# Pairing with a strand edge: a minibinder for a 2'-5' RNA ligase family protein

This site on a 2'-5' RNA ligase family protein from Rossellomorea poses a mixed chemical problem. A strand offers backbone hydrogen bonds, while the surface around it interleaves aromatic, aliphatic and charged side chains. A binder has to make up for the water it displaces from each. All structures and binding outcomes described here come from computation rather than measurement.

Target sequence: MYAVVAVFNPELERAIIEVWDELKEKEISAYASQVRDRRPHITLGDVQQLDPVRFSQDFVHYYRNHPPIEVRLASIGSFIHTGILYYSPVLSEELTALHRDFHKQFLPPDGNESSLYRPGRWIPHCTIANRLSTDEQLKAFKLVKDREIPQGTIAGLSLLDLRLPGEAPEIATVSFA

Starting binder sequence: MSEDELKLKEKVEKRNPYFKLSKVGDFPRVEVKQEIPGEEKKEQYDLAEELLKEFVEFYEKNS

The two are predicted to dock like this:
Amino acid sequence: MYAVVAVFNPELERAIIEVWDELKEKEISAYASQVRDRRPHITLGDVQQLDPVRFSQDFVHYYRNHPPIEVRLASIGSFIHTGILYYSPVLSEELTALHRDFHKQFLPPDGNESSLYRPGRWIPHCTIANRLSTDEQLKAFKLVKDREIPQGTIAGLSLLDLRLPGEAPEIATVSFA
Amino acid sequence: MSEDELKLKEKVEKRNPYFKLSKVGDFPRVEVKQEIPGEEKKEQYDLAEELLKEFVEFYEKNS
Repeated sequence: MYAVVAVFNPELERAIIEVWDELKEKEISAYASQVRDRRPHITLGDVQQLDPVRFSQDFVHYYRNHPPIEVRLASIGSFIHTGILYYSPVLSEELTALHRDFHKQFLPPDGNESSLYRPGRWIPHCTIANRLSTDEQLKAFKLVKDREIPQGTIAGLSLLDLRLPGEAPEIATVSFA
Repeated sequence: MSEDELKLKEKVEKRNPYFKLSKVGDFPRVEVKQEIPGEEKKEQYDLAEELLKEFVEFYEKNS
């Protein structure tokens, strides 16, 4: 139960946090508060088990010179049955390559191809809210639809520990150069 | 997608070209593109609210 996530430059991160804060203030969603110190992110992949020390060392070493990736969160989407509302990025060649290369280097395909984070199945997204009722999905969409398109860069990657509910500590973080 | 889902998708996407319905496995999702010409944006987003409501209600009845 670990995830690798792409995180944003400070300006884009703040823009998404402002959306989260407004949804909470309007009593539509407390998504940001469900996990301690939650940061806006796009998930690249997850895995049930890894060696966190060795993985972290290899992970940081591999990515420490990776250039930032331009990102535009130019679509609003919903996974209807789940009550999730999200921003979807323009899927650039750089973002596609980051995801594909990550799986090739760190999560090779060897019998678990059902994950929605695997290449070919991936719907990249930055979650705005979850657990929305029908009415709350409409309210959240109304609030978000007129905002400026969030944009900036993917400024790094983080390895998250998801073993405990309500927590997602960053075990390792690499900043893009 | 079922035949009823495909009929709804076709009807809705014709009315709003910036609104897309798809599925990932059995999970229906919708997306609305935000890069819409300025004067069209309000009209298309107001329509997208109506269409989102139609999709959510459709899947409530069929789940």

The 63-residue binder pairs its second strand with the target between Ala74 and Ile80, and lays its second helix across Leu138, Phe141 and Lys145. Residues numbered up to 63 here are the binder's, and those from 72 upward are the target's. Each trial is compared with the parent, the best design so far.

## The paired strand and its adjoining loop

Trial 1, Arg29→Phe, is predicted to improve binding greatly. Arginine lies against target Phe79 and Ile123 and hydrogen-bonds to Tyr86. Phenylalanine gives up that bond but keeps the nonpolar neighbours, which probably suit an aromatic ring better than a partly buried charge. Phe29 is carried forward.

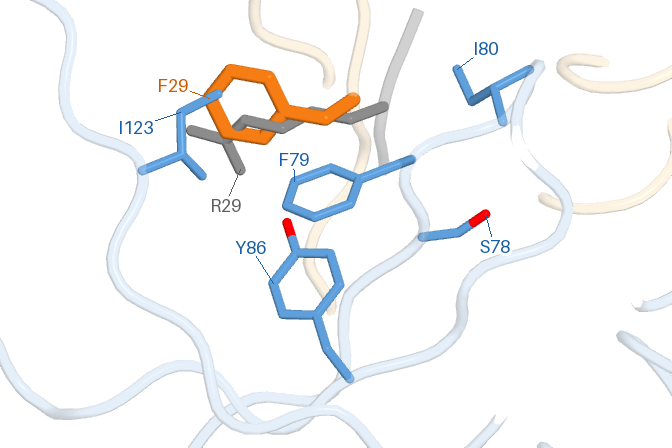
Arg29→Phe near Phe79, Tyr86 and Ile123, with the old side chain gray, the new one orange and target residues blue. In every panel, a dashed line is a polar contact in that particular model; the text goes by what most predictions agree on, which may be fewer bonds.

With Gln34→Arg/Val56→Leu in trial 2, predicted affinity is higher. Arg34 keeps the backbone hydrogen bond to target Ala74 and adds bonds to the backbone of Lys145 and Arg147. On the helix, Leu56 retains Ile80 and Thr134 and extends to Gln137 and Leu138. Either could supply the gain, and both enter the parent.

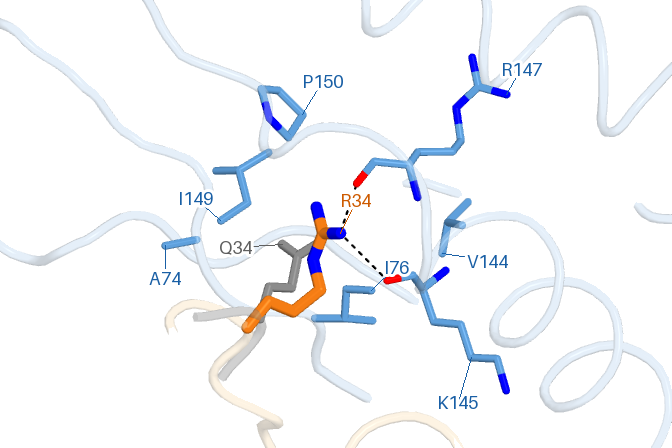
Gln34→Arg among target Ala74, Ile76, Lys145 and Arg147.

## Around Phe141, Arg72 and Lys145

Trial 3, Ala48→Glu, leaves predicted binding about the same. Either side chain rests on target Phe141. The salt bridge from binder Asp46 to Lys145 disappears at no evident cost, and the parent stays.

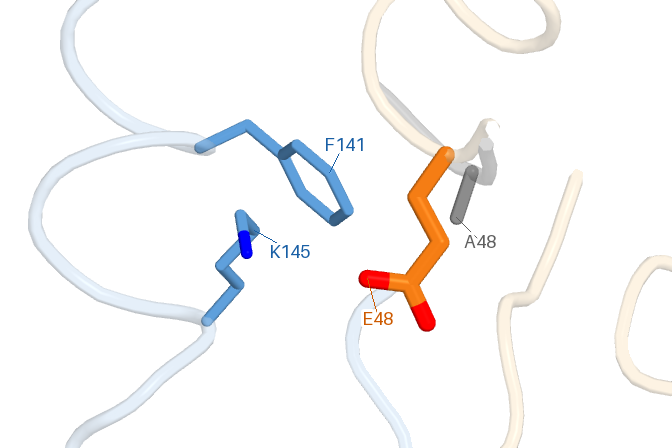
Ala48→Glu beside target Phe141 and Lys145.

Glu35→Ile, in trial 4, is predicted to impair binding. The loop glutamate forms a salt bridge with target Arg72 and touches Ala74, whereas isoleucine finds no lasting partner. Losing the charge pair is the likely cost.

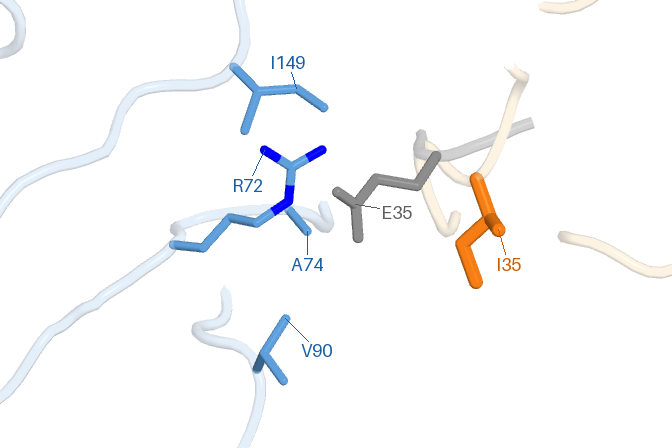
Glu35→Ile with target Arg72, Ala74 and Ile149.

Trial 5, Asp46→Pro, comes out far behind in the prediction. Aspartate pairs with target Lys145, but the variant cannot be placed reliably on the target. Since trial 3 loses the same bridge harmlessly, a likelier cause is that proline, lacking an amide hydrogen, disturbs the binder's helix.

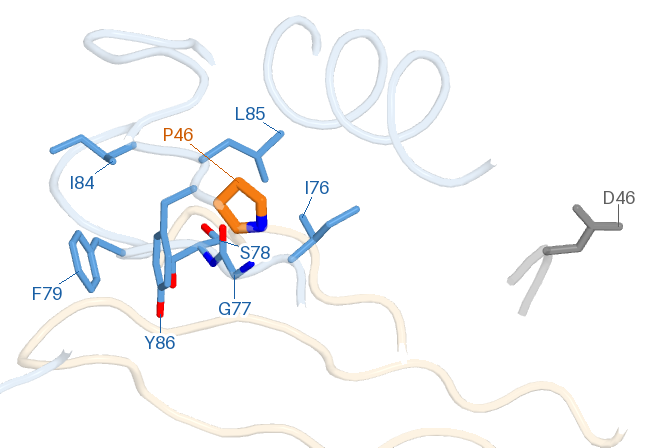
Asp46→Pro, with the variant laid onto the parent's pose and target Ile76, Phe79 and Tyr86 drawn.

The Glu35→His/Ala48→Ile variant of trial 6 is expected to be a weaker binder. Histidine loses the contacts with target Arg72 and Ala74, while Ile48 meets Phe141 as alanine does. The echo of trial 4 points to position 35, although Ile48 may contribute.

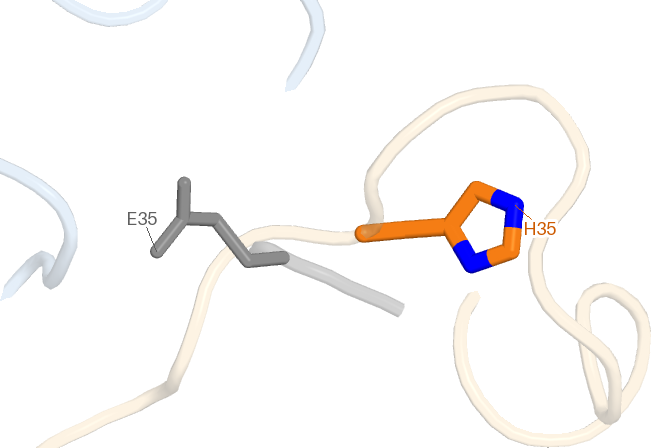
Glu35→His, with the parent laid onto the new pose and no target residue near enough to draw.

## The strand face over Tyr86 and Phe79

In trial 7, Glu31→Val is predicted to be harmless, though no improvement. Glutamate hydrogen-bonds to target Tyr86 and Ser88, which valine only grazes. Those bonds may do little more than repay the cost of taking a carboxylate out of water. The parent keeps Glu31.

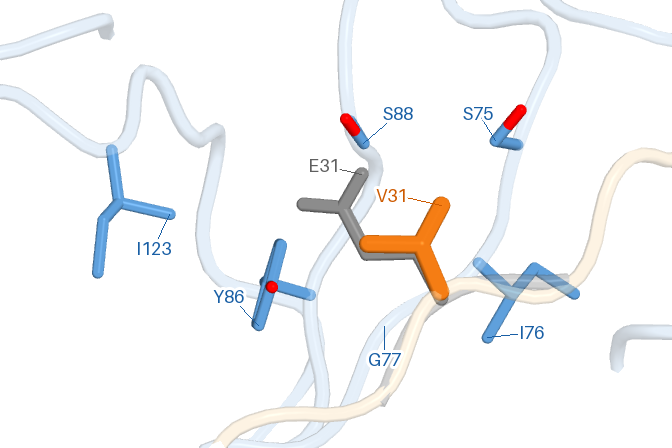
Glu31→Val over target Gly77, Tyr86 and Ser88.

Predicted affinity is lower for trial 8, Phe27→Tyr/Glu31→Arg. Tyr27 keeps target Leu116 but loses Phe79, Thr82 and Ile123, and Arg31 lies against Tyr86 and Ser88 without hydrogen bonding. Valine manages without those bonds, so arginine's bulk or charge, or the new hydroxyl at 27, may be responsible.

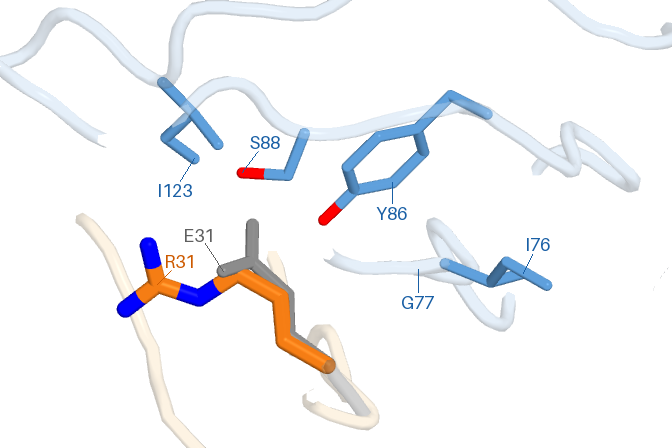
Glu31→Arg near target Tyr86, Ser88 and Ile123.

Trial 9, Phe29→Leu/Leu52→Val, is predicted to impair binding severely. Leu29 still meets target Phe79 and Ile123, but nearby binder Phe27 loses them along with Thr82. The shorter Val52 holds Phe141 and no longer reaches Leu138. Thinner packing on strand and helix is a plausible cause, with the shares unknown.

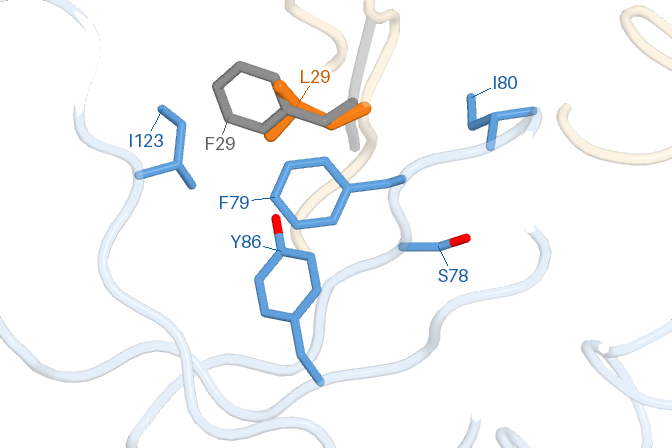
Phe29→Leu against target Phe79 and Ile123.

## Along the binder's second helix

Ala48→Leu/Leu52→Tyr comes out behind in the prediction in trial 10. Leu48 stays on target Phe141, while Tyr52 adds contact with Gln137 and a hydrogen bond to Ser78. However, binder Leu56 loses Ile80 and Asp46 loses Lys145, suggesting that the added bulk shifts the helix.

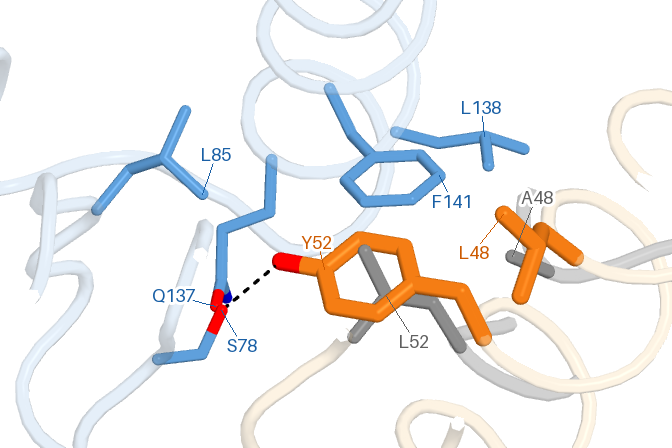
Ala48→Leu/Leu52→Tyr with target Ser78, Gln137, Leu138 and Phe141.

Trial 11, Tyr59→Leu, is expected to give a much weaker binder. Tyrosine covers target Ile80 and His81, whereas leucine reaches only Ile80. New contacts from binder Val30 and Phe55 to Ile80 do not compensate, so the ring's broad face probably matters here.

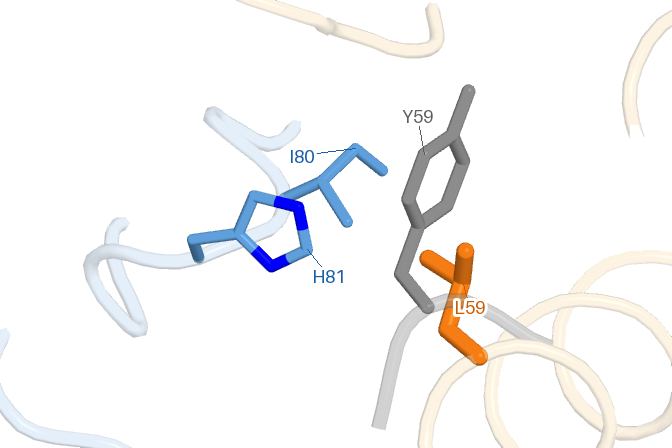
Tyr59→Leu beside target Ile80 and His81.

For Glu49→Gln/Tyr59→Arg, trial 12, predicted affinity is far lower. Gln49 stays against target Phe141 and Lys142 but forfeits the Lys145 salt bridge. Arg59 touches Ile80 and His81 and even bonds to the Ile80 backbone. Trial 11 makes the missing ring the main suspect, though the substitutions are not separated here.

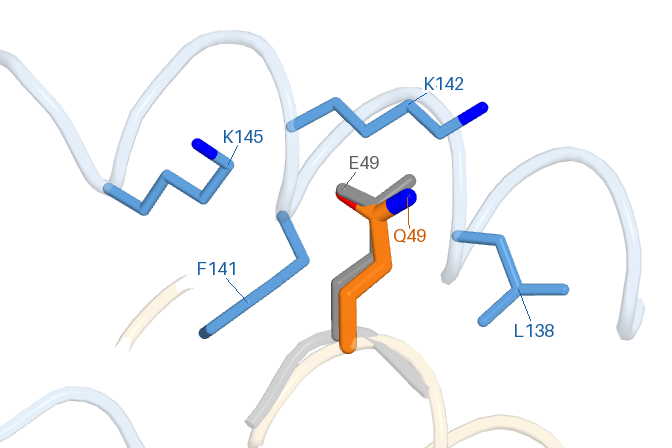
Glu49→Gln near target Phe141, Lys142 and Lys145.

Trial 13, Phe27→Ile/Glu49→Phe, is predicted to be very harmful. Ile27 loses target Thr82 and Ile123, and Phe49 loses Lys142 and the charge pairing with Lys145. Binder Val30, Glu31 and Val32 also shed contacts, which may signal a wider disturbance that cannot be assigned to either substitution.

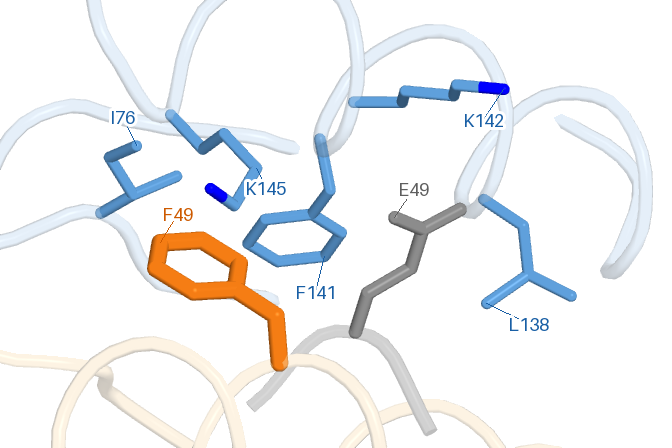
Glu49→Phe among target Leu138, Phe141, Lys142 and Lys145.

Tyr45→Leu, in trial 14, is predicted to be helpful. Both side chains lie against target Lys145, and the only new feature is binder Asp46 approaching the like-charged Asp146. The contacts do not explain the gain. Leu45 joins the parent.

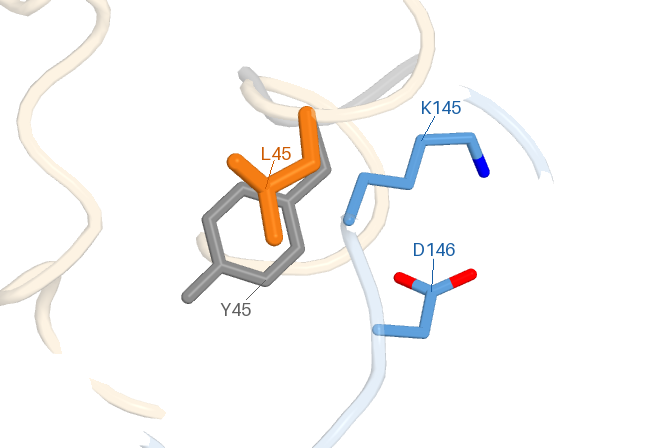
Tyr45→Leu beside target Lys145 and Asp146.

## The rim from Ala74 to Lys145

Trial 15, Lys33→Thr/Arg34→Gln, comes out level in the prediction and is not kept. Position 33 only brushes target Ala74 and Ser75 either way. Gln34 retains its bonds to the backbone of Ala74 and Lys145 but loses Arg147. Arginine thus seems dispensable, hinting that Leu56 matters more in trial 2.

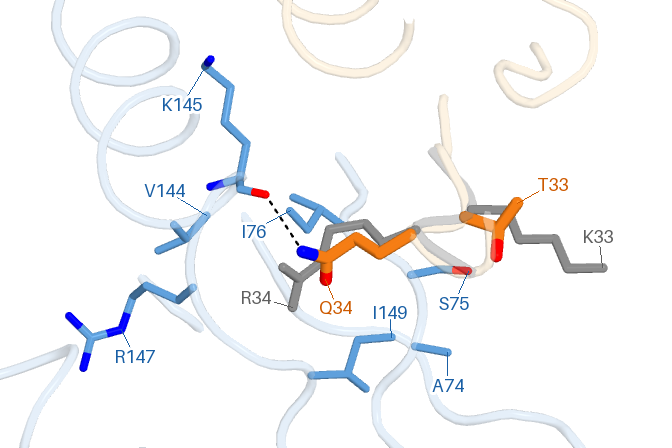
Lys33→Thr/Arg34→Gln with target Ala74, Ser75, Lys145 and Arg147.

With Val32→Leu/Glu49→Lys in trial 16, predicted affinity is essentially unchanged, and the parent stands. Leu32 preserves the backbone bond to target Ile76 and the contact with Phe141. Lys49 loses the Lys145 salt bridge but lies along Leu138, Phe141 and Lys142, suggesting that packing counts for more than charge here.

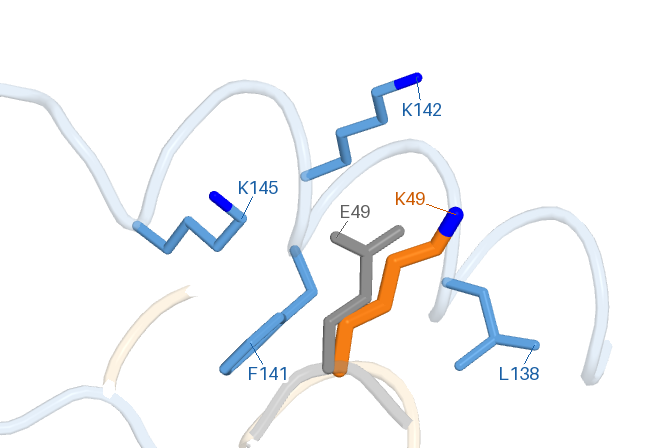
Glu49→Lys near target Leu138, Phe141, Lys142 and Lys145.

Trial 17, Arg34→Val/Phe55→Val, is predicted to improve binding. Val34 keeps target Ala74 and Ile76 while giving up Lys145, Arg147 and Ile149, and neighbouring Glu35 gains a backbone hydrogen bond to Ala74. Val55 touches Ile80, where phenylalanine has no consistent contact. Longer strand pairing or better helix seating could be responsible, and both substitutions are carried forward.

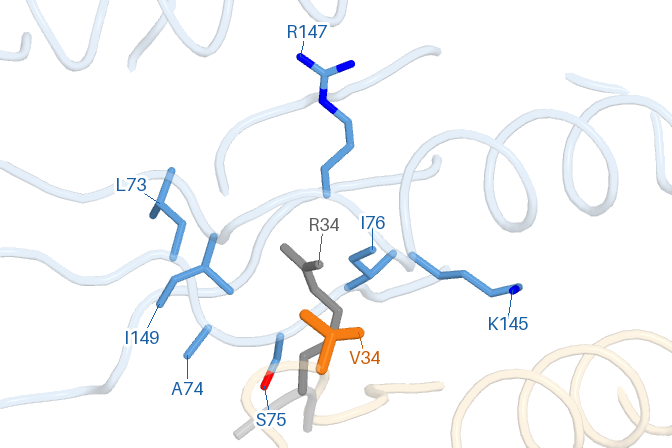
Arg34→Val with target Ala74, Ile76 and Ile149.

Phe27→Thr/Glu49→Leu, trial 18, makes little difference to predicted binding and is not adopted. Thr27 retains only target Leu116, while Leu49 adds Leu138 to the glutamate's neighbours. A loss and a gain may cancel, or both positions may be tolerant, so lost Phe27 contacts alone need not explain trials 8 and 13.

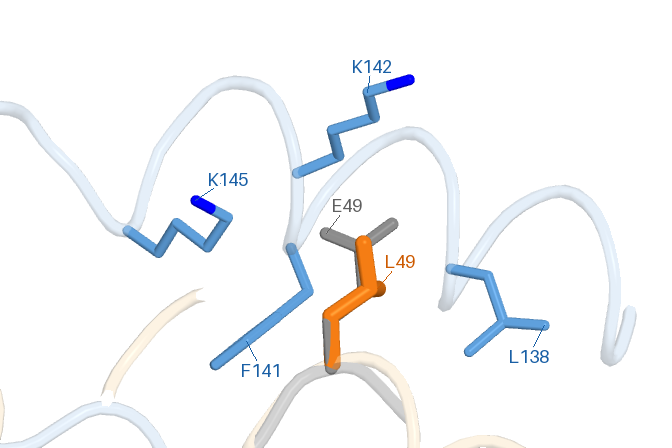
Glu49→Leu against target Leu138, Phe141, Lys142 and Lys145.

## The whole interface

The best design is that of trial 17, which differs from the start by Arg29→Phe/Gln34→Val/Tyr45→Leu/Phe55→Val/Val56→Leu. It is expected to be a much stronger binder than the start, and its interface is modelled with confidence.

Final binder sequence: MSEDELKLKEKVEKRNPYFKLSKVGDFPFVEVKVEIPGEEKKEQLDLAEELLKEVLEFYEKNS

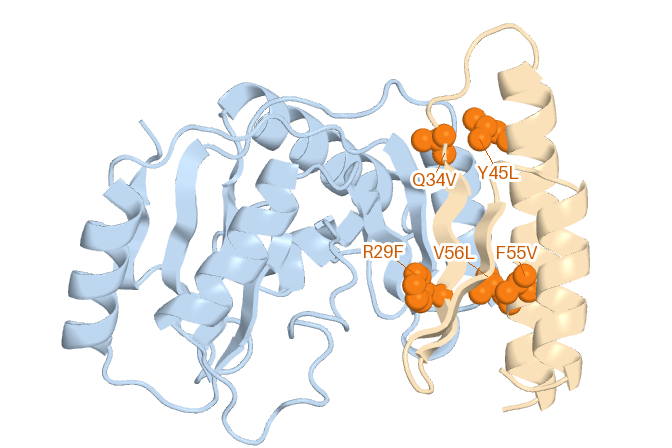
The final complex, with the target pale blue, the binder pale orange and side chains that differ from the start as orange spheres.

The predictions favor a binder that pairs its backbone with target Ser78, Ile76 and Ala74, through positions 30, 32, 34 and 35, and covers the nonpolar surface alongside. Single substitutions support an aromatic ring at 29 against Phe79 and Ile123, another at 59 against Ile80 and His81, an acid at 35 facing Arg72, and leucine over tyrosine at 45. Paired substitutions suggest, less firmly, leucines at 52 and 56 along the target helix and valines at 34 and 55.

The side-chain hydrogen bonds at 31 and the individual salt bridges to Lys145 appear negotiable. The predictions argue against proline within the second helix, removing the acid at 35 and giving up the rings at 29 or 59, and they suggest caution in shrinking or enlarging Leu52.